# Mutating an antibody against RimP

The surface this antibody Fv covers on ribosome maturation factor RimP, from Vulcanisaeta, spans beta strands, nearby loops and a helical stretch, and is rich in lysine and arginine. All structures and outcomes here are computed predictions, untested by experiment.

Target sequence: MKSSLIQRELKALVDGVLKSLEVKSLRYTRVSVRDSKQGLEVSIKIYLESPIRFNSISEVIKVLTSKYGIAPSDIMIYAPHTRAIKLLFTLKR

Starting design: VH: QVQLVQSGAEVKKPGSSVKVSCKASGGTFDDYVIHWVRQAPGQGLEWMGGIYSLNGRIDYNQRFKGRVTITADESTSTAYMELSSLRSEDTAVYYCARSDLSGTSPLAMDYWGQGTLVTVSS VL: DIVMTQTPLSLSVTPGQPASISCRSSQSLVDDDGKNFLHWYLQKPGQSPQLLIYFASNRASGVPDRFSGSGSGTDFTLKISRVEAEDVGVYYCMQTFQFPETFGQGTKLEIK

In silico complex, binder last:
């Protein structure tokens, strides 16, 4: 599957969850996918105007793990600055 | 292939309101912002606010403090900006512009409407 | 609000000569991924603005390669290697790093 198609699929999935939860703090999301020896390295960045509830993040993670067959323990979470949360994981070949 | 077509020029009296429309066509509009930007005669660009397609979020520039109302009609792919309590200094060209949040440059305005002149005079 | 300051505000250039426009922000526009949320627009006489450069240094589709953008953090530059008659208009920088989005005052480019 082309990386651009995976980017759009992932973005739609994450946006769908956050929209259904009516996350007020959400501005927008960005997905980047990079091909590597380990597989497709995924970075999902969630841009925020205010704090996000943990439950919103946990629902996103739940949907991602269910859809792609990855474990929650394989997903790294990172707050690079006060306006964003990053989710990082690899989709194995 | 994306087009933004705005409603025609308007002449208004002080104290009244104006509502400018911006119809989007062509391209894919999955996750985007419709921005409103104004330009007074001989002056620079001023961001007024924007509406997010995904969740309906609306951001307003506080300089307009409650005088601006931004709405959208998804069924017609049309955004609206209403400016109330008009003053002569609101005479300007009002632009709508799009940024594609799924694209290469989120929040950068890659497509612009033709502009709508609003003249406020007694 | 992030204040964007352009210099010069007006520029008169002989055709074929280079031009340079500076944009300075009141705070850094670089994100953790190294991207600078700074964009350049050109408004030709009687036209709507058009996107010229995005993320400080990337040319938008259809923009001639005589246009280049550079800079990082708070200091940014737009360069035109050889000015042509169709380059006349007003150039604006804009930041999208932090709400609300803000523009510089504009730089009017004229041909001598």

HC and LC mark the antibody's heavy and light chains, each numbered sequentially; residues without a chain label are RimP's. Each candidate mutates the incumbent, the best design so far, and its mutations carry forward only if it takes over.

## HC F29S/D31N/T104D, LC K35R

HC D31 forms a salt bridge with K11, HC T104 grazes R30, and HC F29 and LC K35 lack lasting contacts. What are these mutations likely to do to binding?

Result: Likely diminish it. HC N31 hydrogen-bonds to D15 but gives up the salt bridge, while LC R35 puts positive charge against R30. Either could contribute.

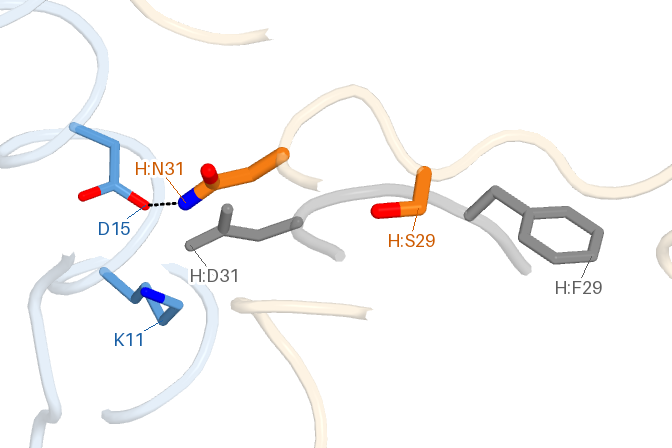
HC D31N/F29S with RimP's K11 and D15, showing old side chains in gray, new ones in orange and target residues in blue. In every panel, a dashed line is a polar contact in that particular model; the discussion ignores those that don't recur across predictions.

## HC R57F/T104D/P106E

HC R57 lies against R27 and E49 and hydrogen-bonds to K24's backbone. HC T104 grazes R30, and HC P106 rests on Y28 and R30. Does replacing them raise, lower or preserve binding?

Result: Raises it, as predicted binding goes, making this the incumbent. HC E106 salt-bridges R30 and hydrogen-bonds to Y28, HC F57 keeps the packing without a positive charge beside R27, and HC D104 makes no lasting contact. Better charge matching plausibly helps.

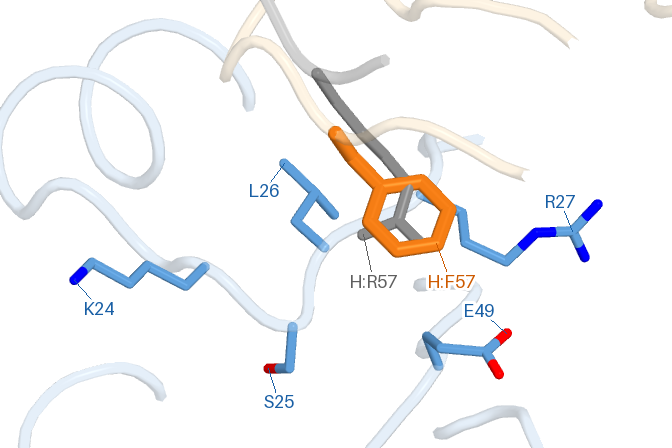
HC R57F with RimP's K24 through R27 and E49.

## HC D31T, LC K35Y

HC D31 pairs with K11 near the like-charged D15, and LC K35 sits near the like-charged R30. Is this candidate an upgrade?

Result: No, a predicted downgrade. The pose shifts, LC Y35 meets S32, and HC T31 holds nothing. Hydrogen bonds lost from HC Y52, N55 and L101 may explain the decline.

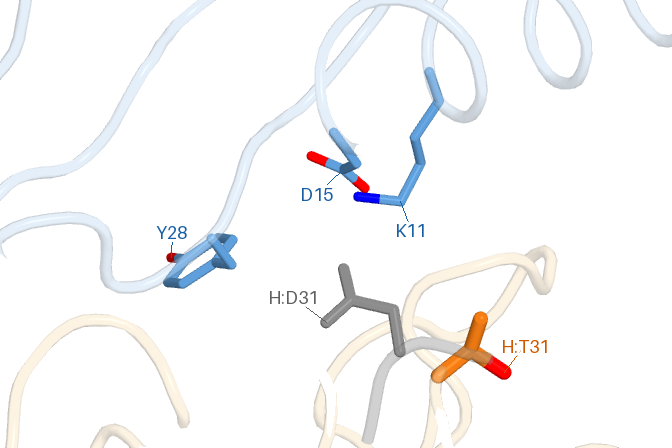
HC D31T with RimP's K11, D15 and Y28.

## HC D31N, LC K35Y/F99V/E101T

HC D31 still pairs with K11 and LC K35 neighbors R30, while LC F99 and E101 have no steady partners in the incumbent. Does this variant lose or gain affinity?

Result: It gains predicted affinity and takes over. In a shifted pose, HC N31 brushes R27 and Y28, LC Y35 meets S32, and LC V99 and T101 stay unengaged. Relieving repulsion near R30 may help, but the previous candidate also carries LC K35Y, so the accompanying mutations matter.

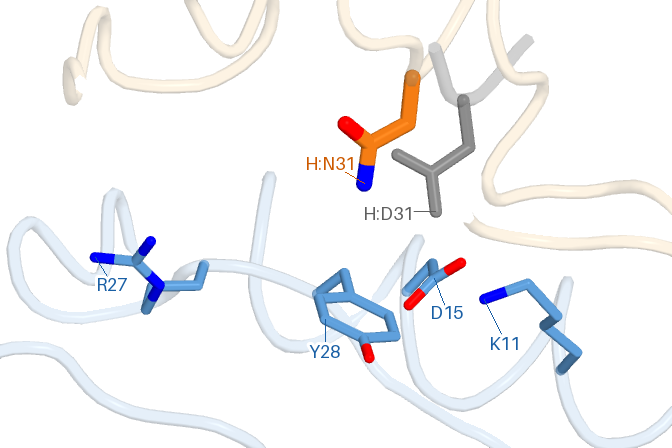
HC D31N with RimP's K11, D15, R27 and Y28.

## HC N31S/L54W/L107I

HC L54 rests on L26, HC N31 brushes R27 and Y28, and HC L107 skims Y28. What is this trio likely to do to binding?

Result: Likely diminish it. HC W54 reaches K19 as well as L26, but HC S31 and I107 lose touch. HC N55 also loses its bond to V23's backbone, perhaps disturbed by its bulkier neighbor.

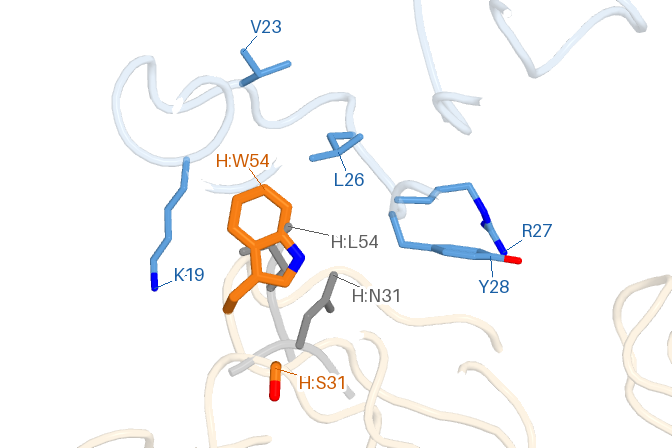
HC L54W/N31S with RimP's K19, V23, L26, R27 and Y28.

## HC N55Q/E106N

HC N55 hydrogen-bonds to the backbone of V23 and L26 and leans on K24; HC E106 salt-bridges R30. Consider swapping both: does binding rise, fall or hold?

Result: Predicted binding falls sharply. The longer HC Q55 merely rests on L26, and neutral HC N106 only grazes Y28 and R30. Losing backbone bonds and a charge pair together probably accounts for it.

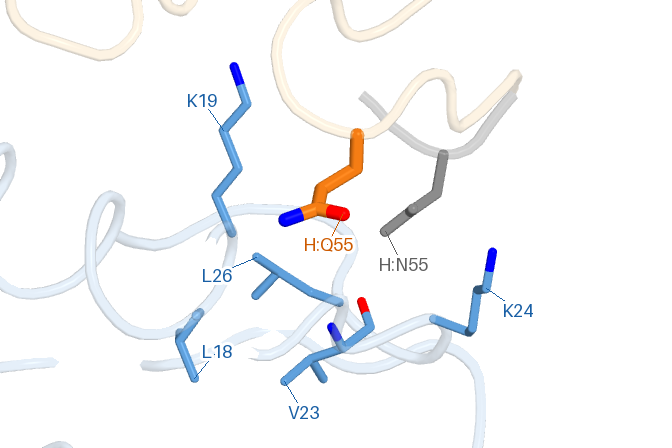
HC N55Q with RimP's L18, K19, V23, K24 and L26.

## HC N55L/D59G, LC F37M

HC N55 grips the backbone of V23 and L26, HC D59 salt-bridges R27, and LC F37 lies against R30. Is this set an upgrade?

Result: No, a large predicted downgrade. The pose shifts, with HC L55 touching L18, K19 and L26 and LC M37 skimming Y28 and R30. Leucine's side chain cannot hydrogen-bond and HC G59 abandons R27, so the new packing seemingly fails to replace polar contacts.

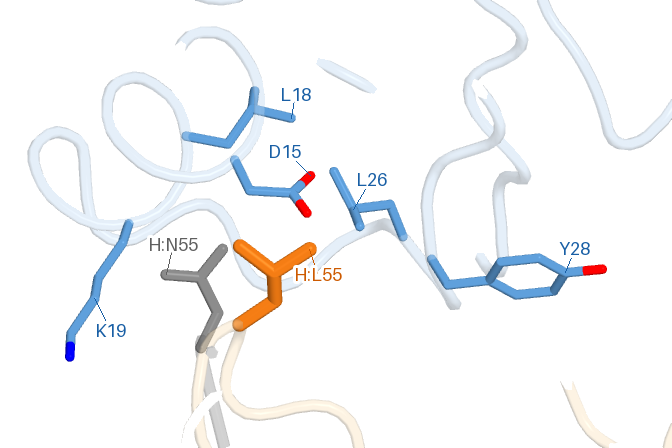
HC N55L with RimP's L18, K19 and L26, the old binder overlaid on the new pose.

## HC L54V/D59W/S102D, LC D33N

HC L54 touches L26, HC D59 pairs with R27, and HC S102 grazes K11. LC D33 salt-bridges K45 and K86 and hydrogen-bonds to S43. Is affinity lost or gained?

Result: Much predicted affinity is lost. No reliable pose emerges, so new contacts cannot explain it, though removing aspartates paired with basic residues is a plausible cause.

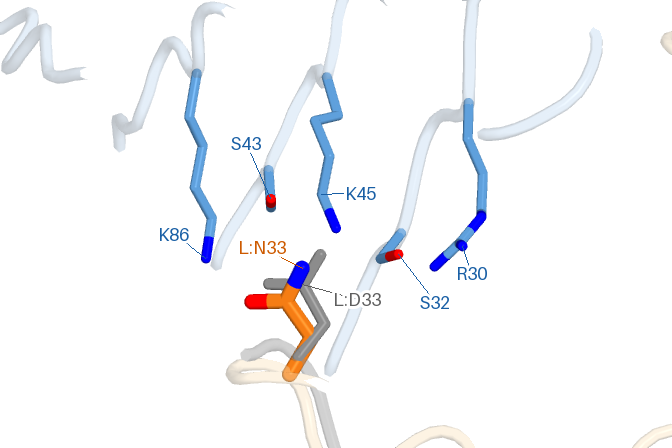
LC D33N with RimP's S43, K45 and K86, the variant overlaid on the earlier pose.

## HC E106Y, LC D31Y/Y35Q

HC E106 pairs with R30, LC D31 with R30 and K45, and LC Y35 rests on S32. What is the likely effect on binding?

Result: Likely a severe weakening. The pose is too uncertain to read, but tyrosines cannot supply the negative charge that R30 appears to favor.

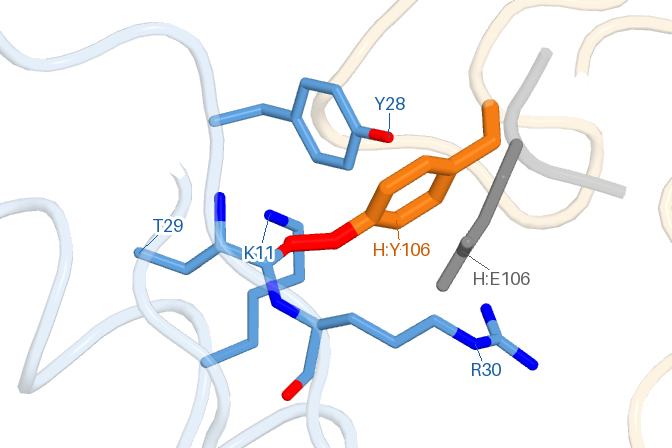
HC E106Y with RimP's K11, Y28, T29 and R30.

## HC Y52D/F57Y/S102E

HC Y52 hydrogen-bonds to R27 and touches Y28, HC F57 covers S25 through R27 and E49, and HC S102 grazes K11. Do these mutations raise, lower or preserve binding?

Result: They greatly lower predicted binding. The antibody sits differently, with HC D52 pairing with K11, HC E102 with K86, and HC Y57 against R27 and Y28. New salt bridges apparently cannot make up for the earlier fit.

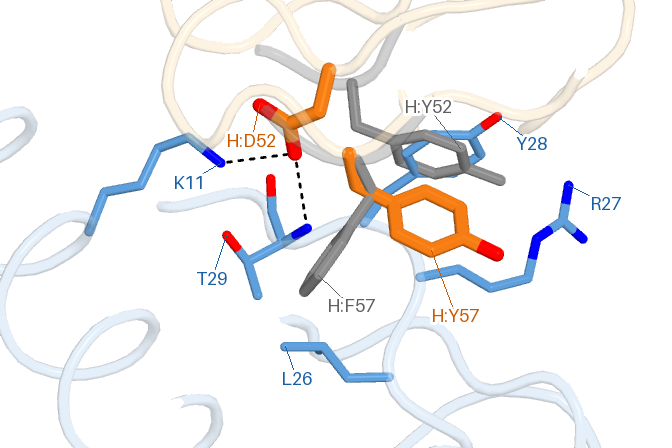
HC F57Y/Y52D with RimP's K11 and L26 through T29, the old binder overlaid on the new pose.

## HC D59Q/L101Y, LC Y35L

HC D59 pairs with R27, and LC Y35 meets S32. HC L101 rests on Y28, its backbone hydrogen-bonding to K11. Does this candidate improve on the incumbent?

Result: No, it is a steep predicted downgrade. In a shifted pose, HC Q59 only brushes R27 and E49, HC Y101 lies on K11, and LC L35 grazes R30. A looser hold on R27 and Y28 is a likely cost.

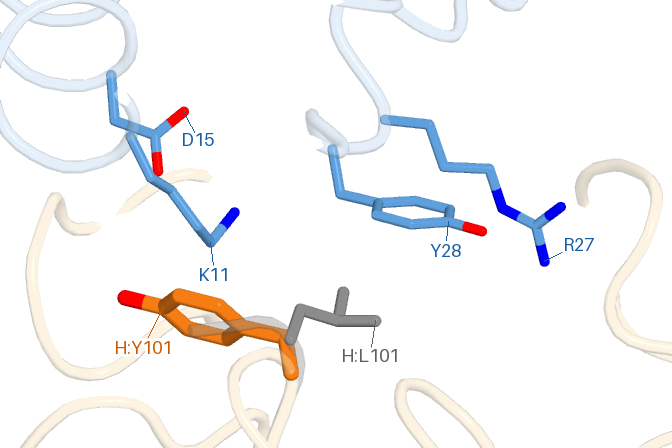
HC L101Y with RimP's K11, D15, R27 and Y28.

## HC N55T/D59P, LC Y35F

HC N55 holds the backbone of V23 and L26, HC D59 pairs with R27, and LC Y35 touches S32. Does this variant lose or gain affinity?

Result: It loses predicted affinity heavily. The pose shifts, leaving HC T55 on L26, HC P59 unengaged and LC F35 on R30. The missing backbone bonds and salt bridge are again the suspects.

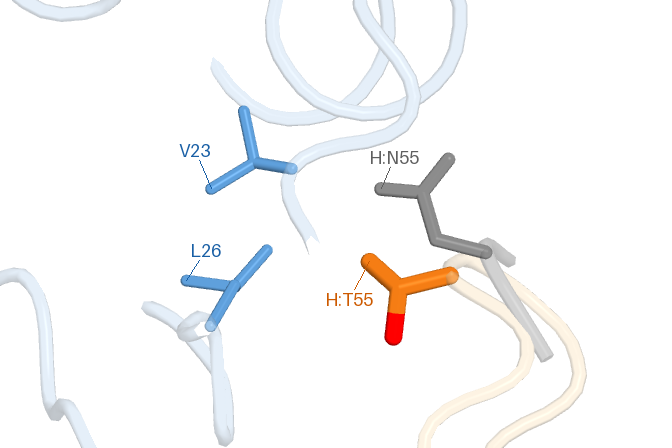
HC N55T with RimP's V23 and L26, the old binder overlaid on the new pose.

## HC L101I/L107Y, LC Y35T/F37D

HC L101 contacts K11 and Y28, HC L107 skims Y28, LC Y35 meets S32, and LC F37 lies against R30. What is likely to happen to binding?

Result: It likely drops a long way. With no dependable pose, the cause is unclear; reshaping the leucines around Y28 is one possibility.

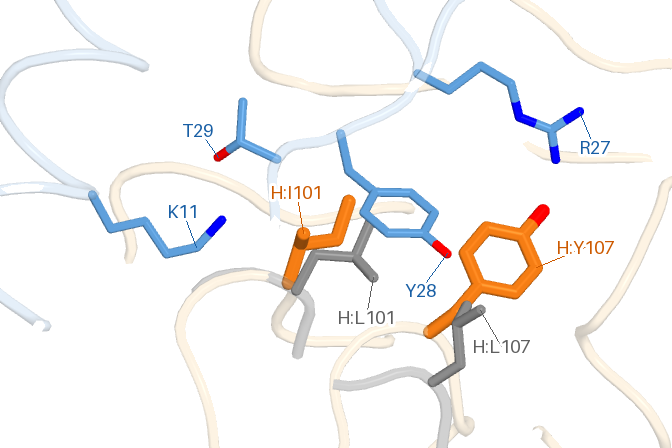
HC L101I/L107Y with RimP's K11, R27, Y28 and T29.

## HC F29S, LC F37A

HC F29 has no lasting target contact, while LC F37 lies against R30. Consider shrinking both: does that raise, lower or preserve binding?

Result: It raises predicted binding, giving a new incumbent. Neither new residue steadily touches RimP, but LC D33 now salt-bridges R30, and LC Y35 rests on R30 and hydrogen-bonds to S32, while some contacts with K45 and S43 lapse. Removing the LC ring may let its neighbors settle around R30, though neither mutation is tested alone.

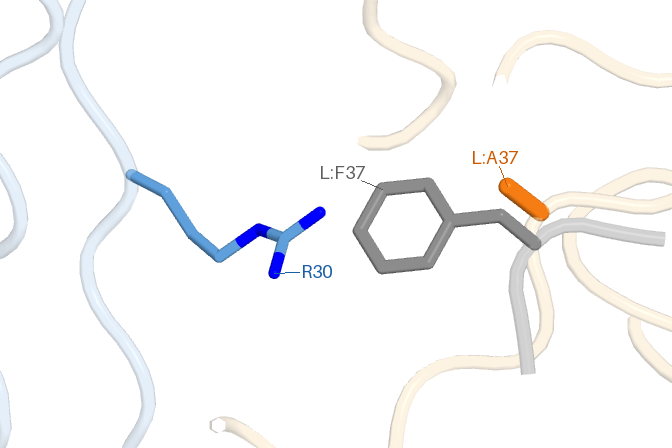
LC F37A with RimP's R30.

## HC D59Y, LC D32W/F55D

HC D59 pairs with R27, LC D32 salt-bridges K45 and K86 and touches P80, and LC F55 grazes R30. Is this an upgrade?

Result: No, a major predicted downgrade. No trustworthy pose is available, but trading paired aspartates for bulky aromatics plausibly spoils the charge match.

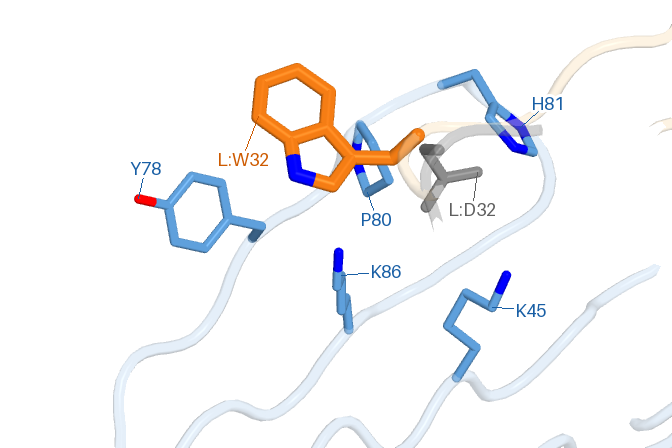
LC D32W with RimP's K45, Y78, P80, H81 and K86.

## What RimP wants from a binder

The best design overall carries HC F29S/D31N/R57F/T104D/P106E and LC K35Y/F37A/F99V/E101T. It is predicted to bind far better than the start, with a confidently modelled interface.

Final sequence: VH: QVQLVQSGAEVKKPGSSVKVSCKASGGTSDNYVIHWVRQAPGQGLEWMGGIYSLNGFIDYNQRFKGRVTITADESTSTAYMELSSLRSEDTAVYYCARSDLSGDSELAMDYWGQGTLVTVSS VL: DIVMTQTPLSLSVTPGQPASISCRSSQSLVDDDGYNALHWYLQKPGQSPQLLIYFASNRASGVPDRFSGSGSGTDFTLKISRVEAEDVGVYYCMQTFQVPTTFGQGTKLEIK

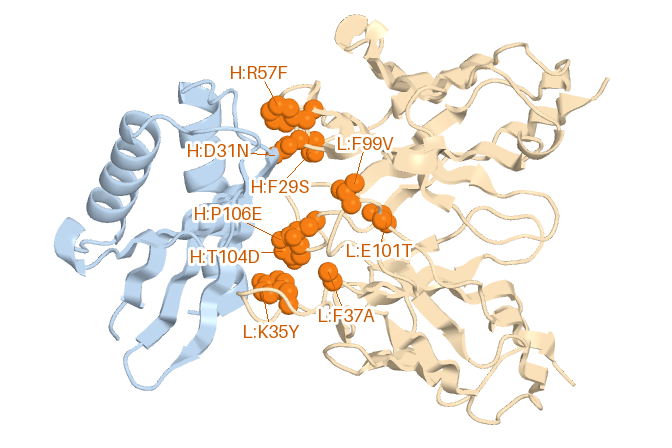
The final complex, with RimP pale blue, the antibody pale orange and side chains that differ from the start as orange spheres.

The predictions favor well-placed acidic side chains facing RimP's basic ones: HC D30 at K19, HC D59 at R27, HC E106 at R30, and LC D31, D32 and D33 across R30, K45 and K86. They also favor a short amide at HC N55 to hydrogen-bond with the backbone of V23, K24 and L26. Packing comes from aromatic HC Y52 and F57 on R27, LC Y35 on R30 and S32, HC L54 on L26, and HC L101 and L107 on Y28.

Because the mutations come in groups, single-position lessons remain inferences. Still, every candidate replacing HC N55, D59 or E106 fares far worse. The predictions argue against positive charge beside R27 or R30, against swapping paired acids for bulk, and against adding acids at the expense of an existing fit.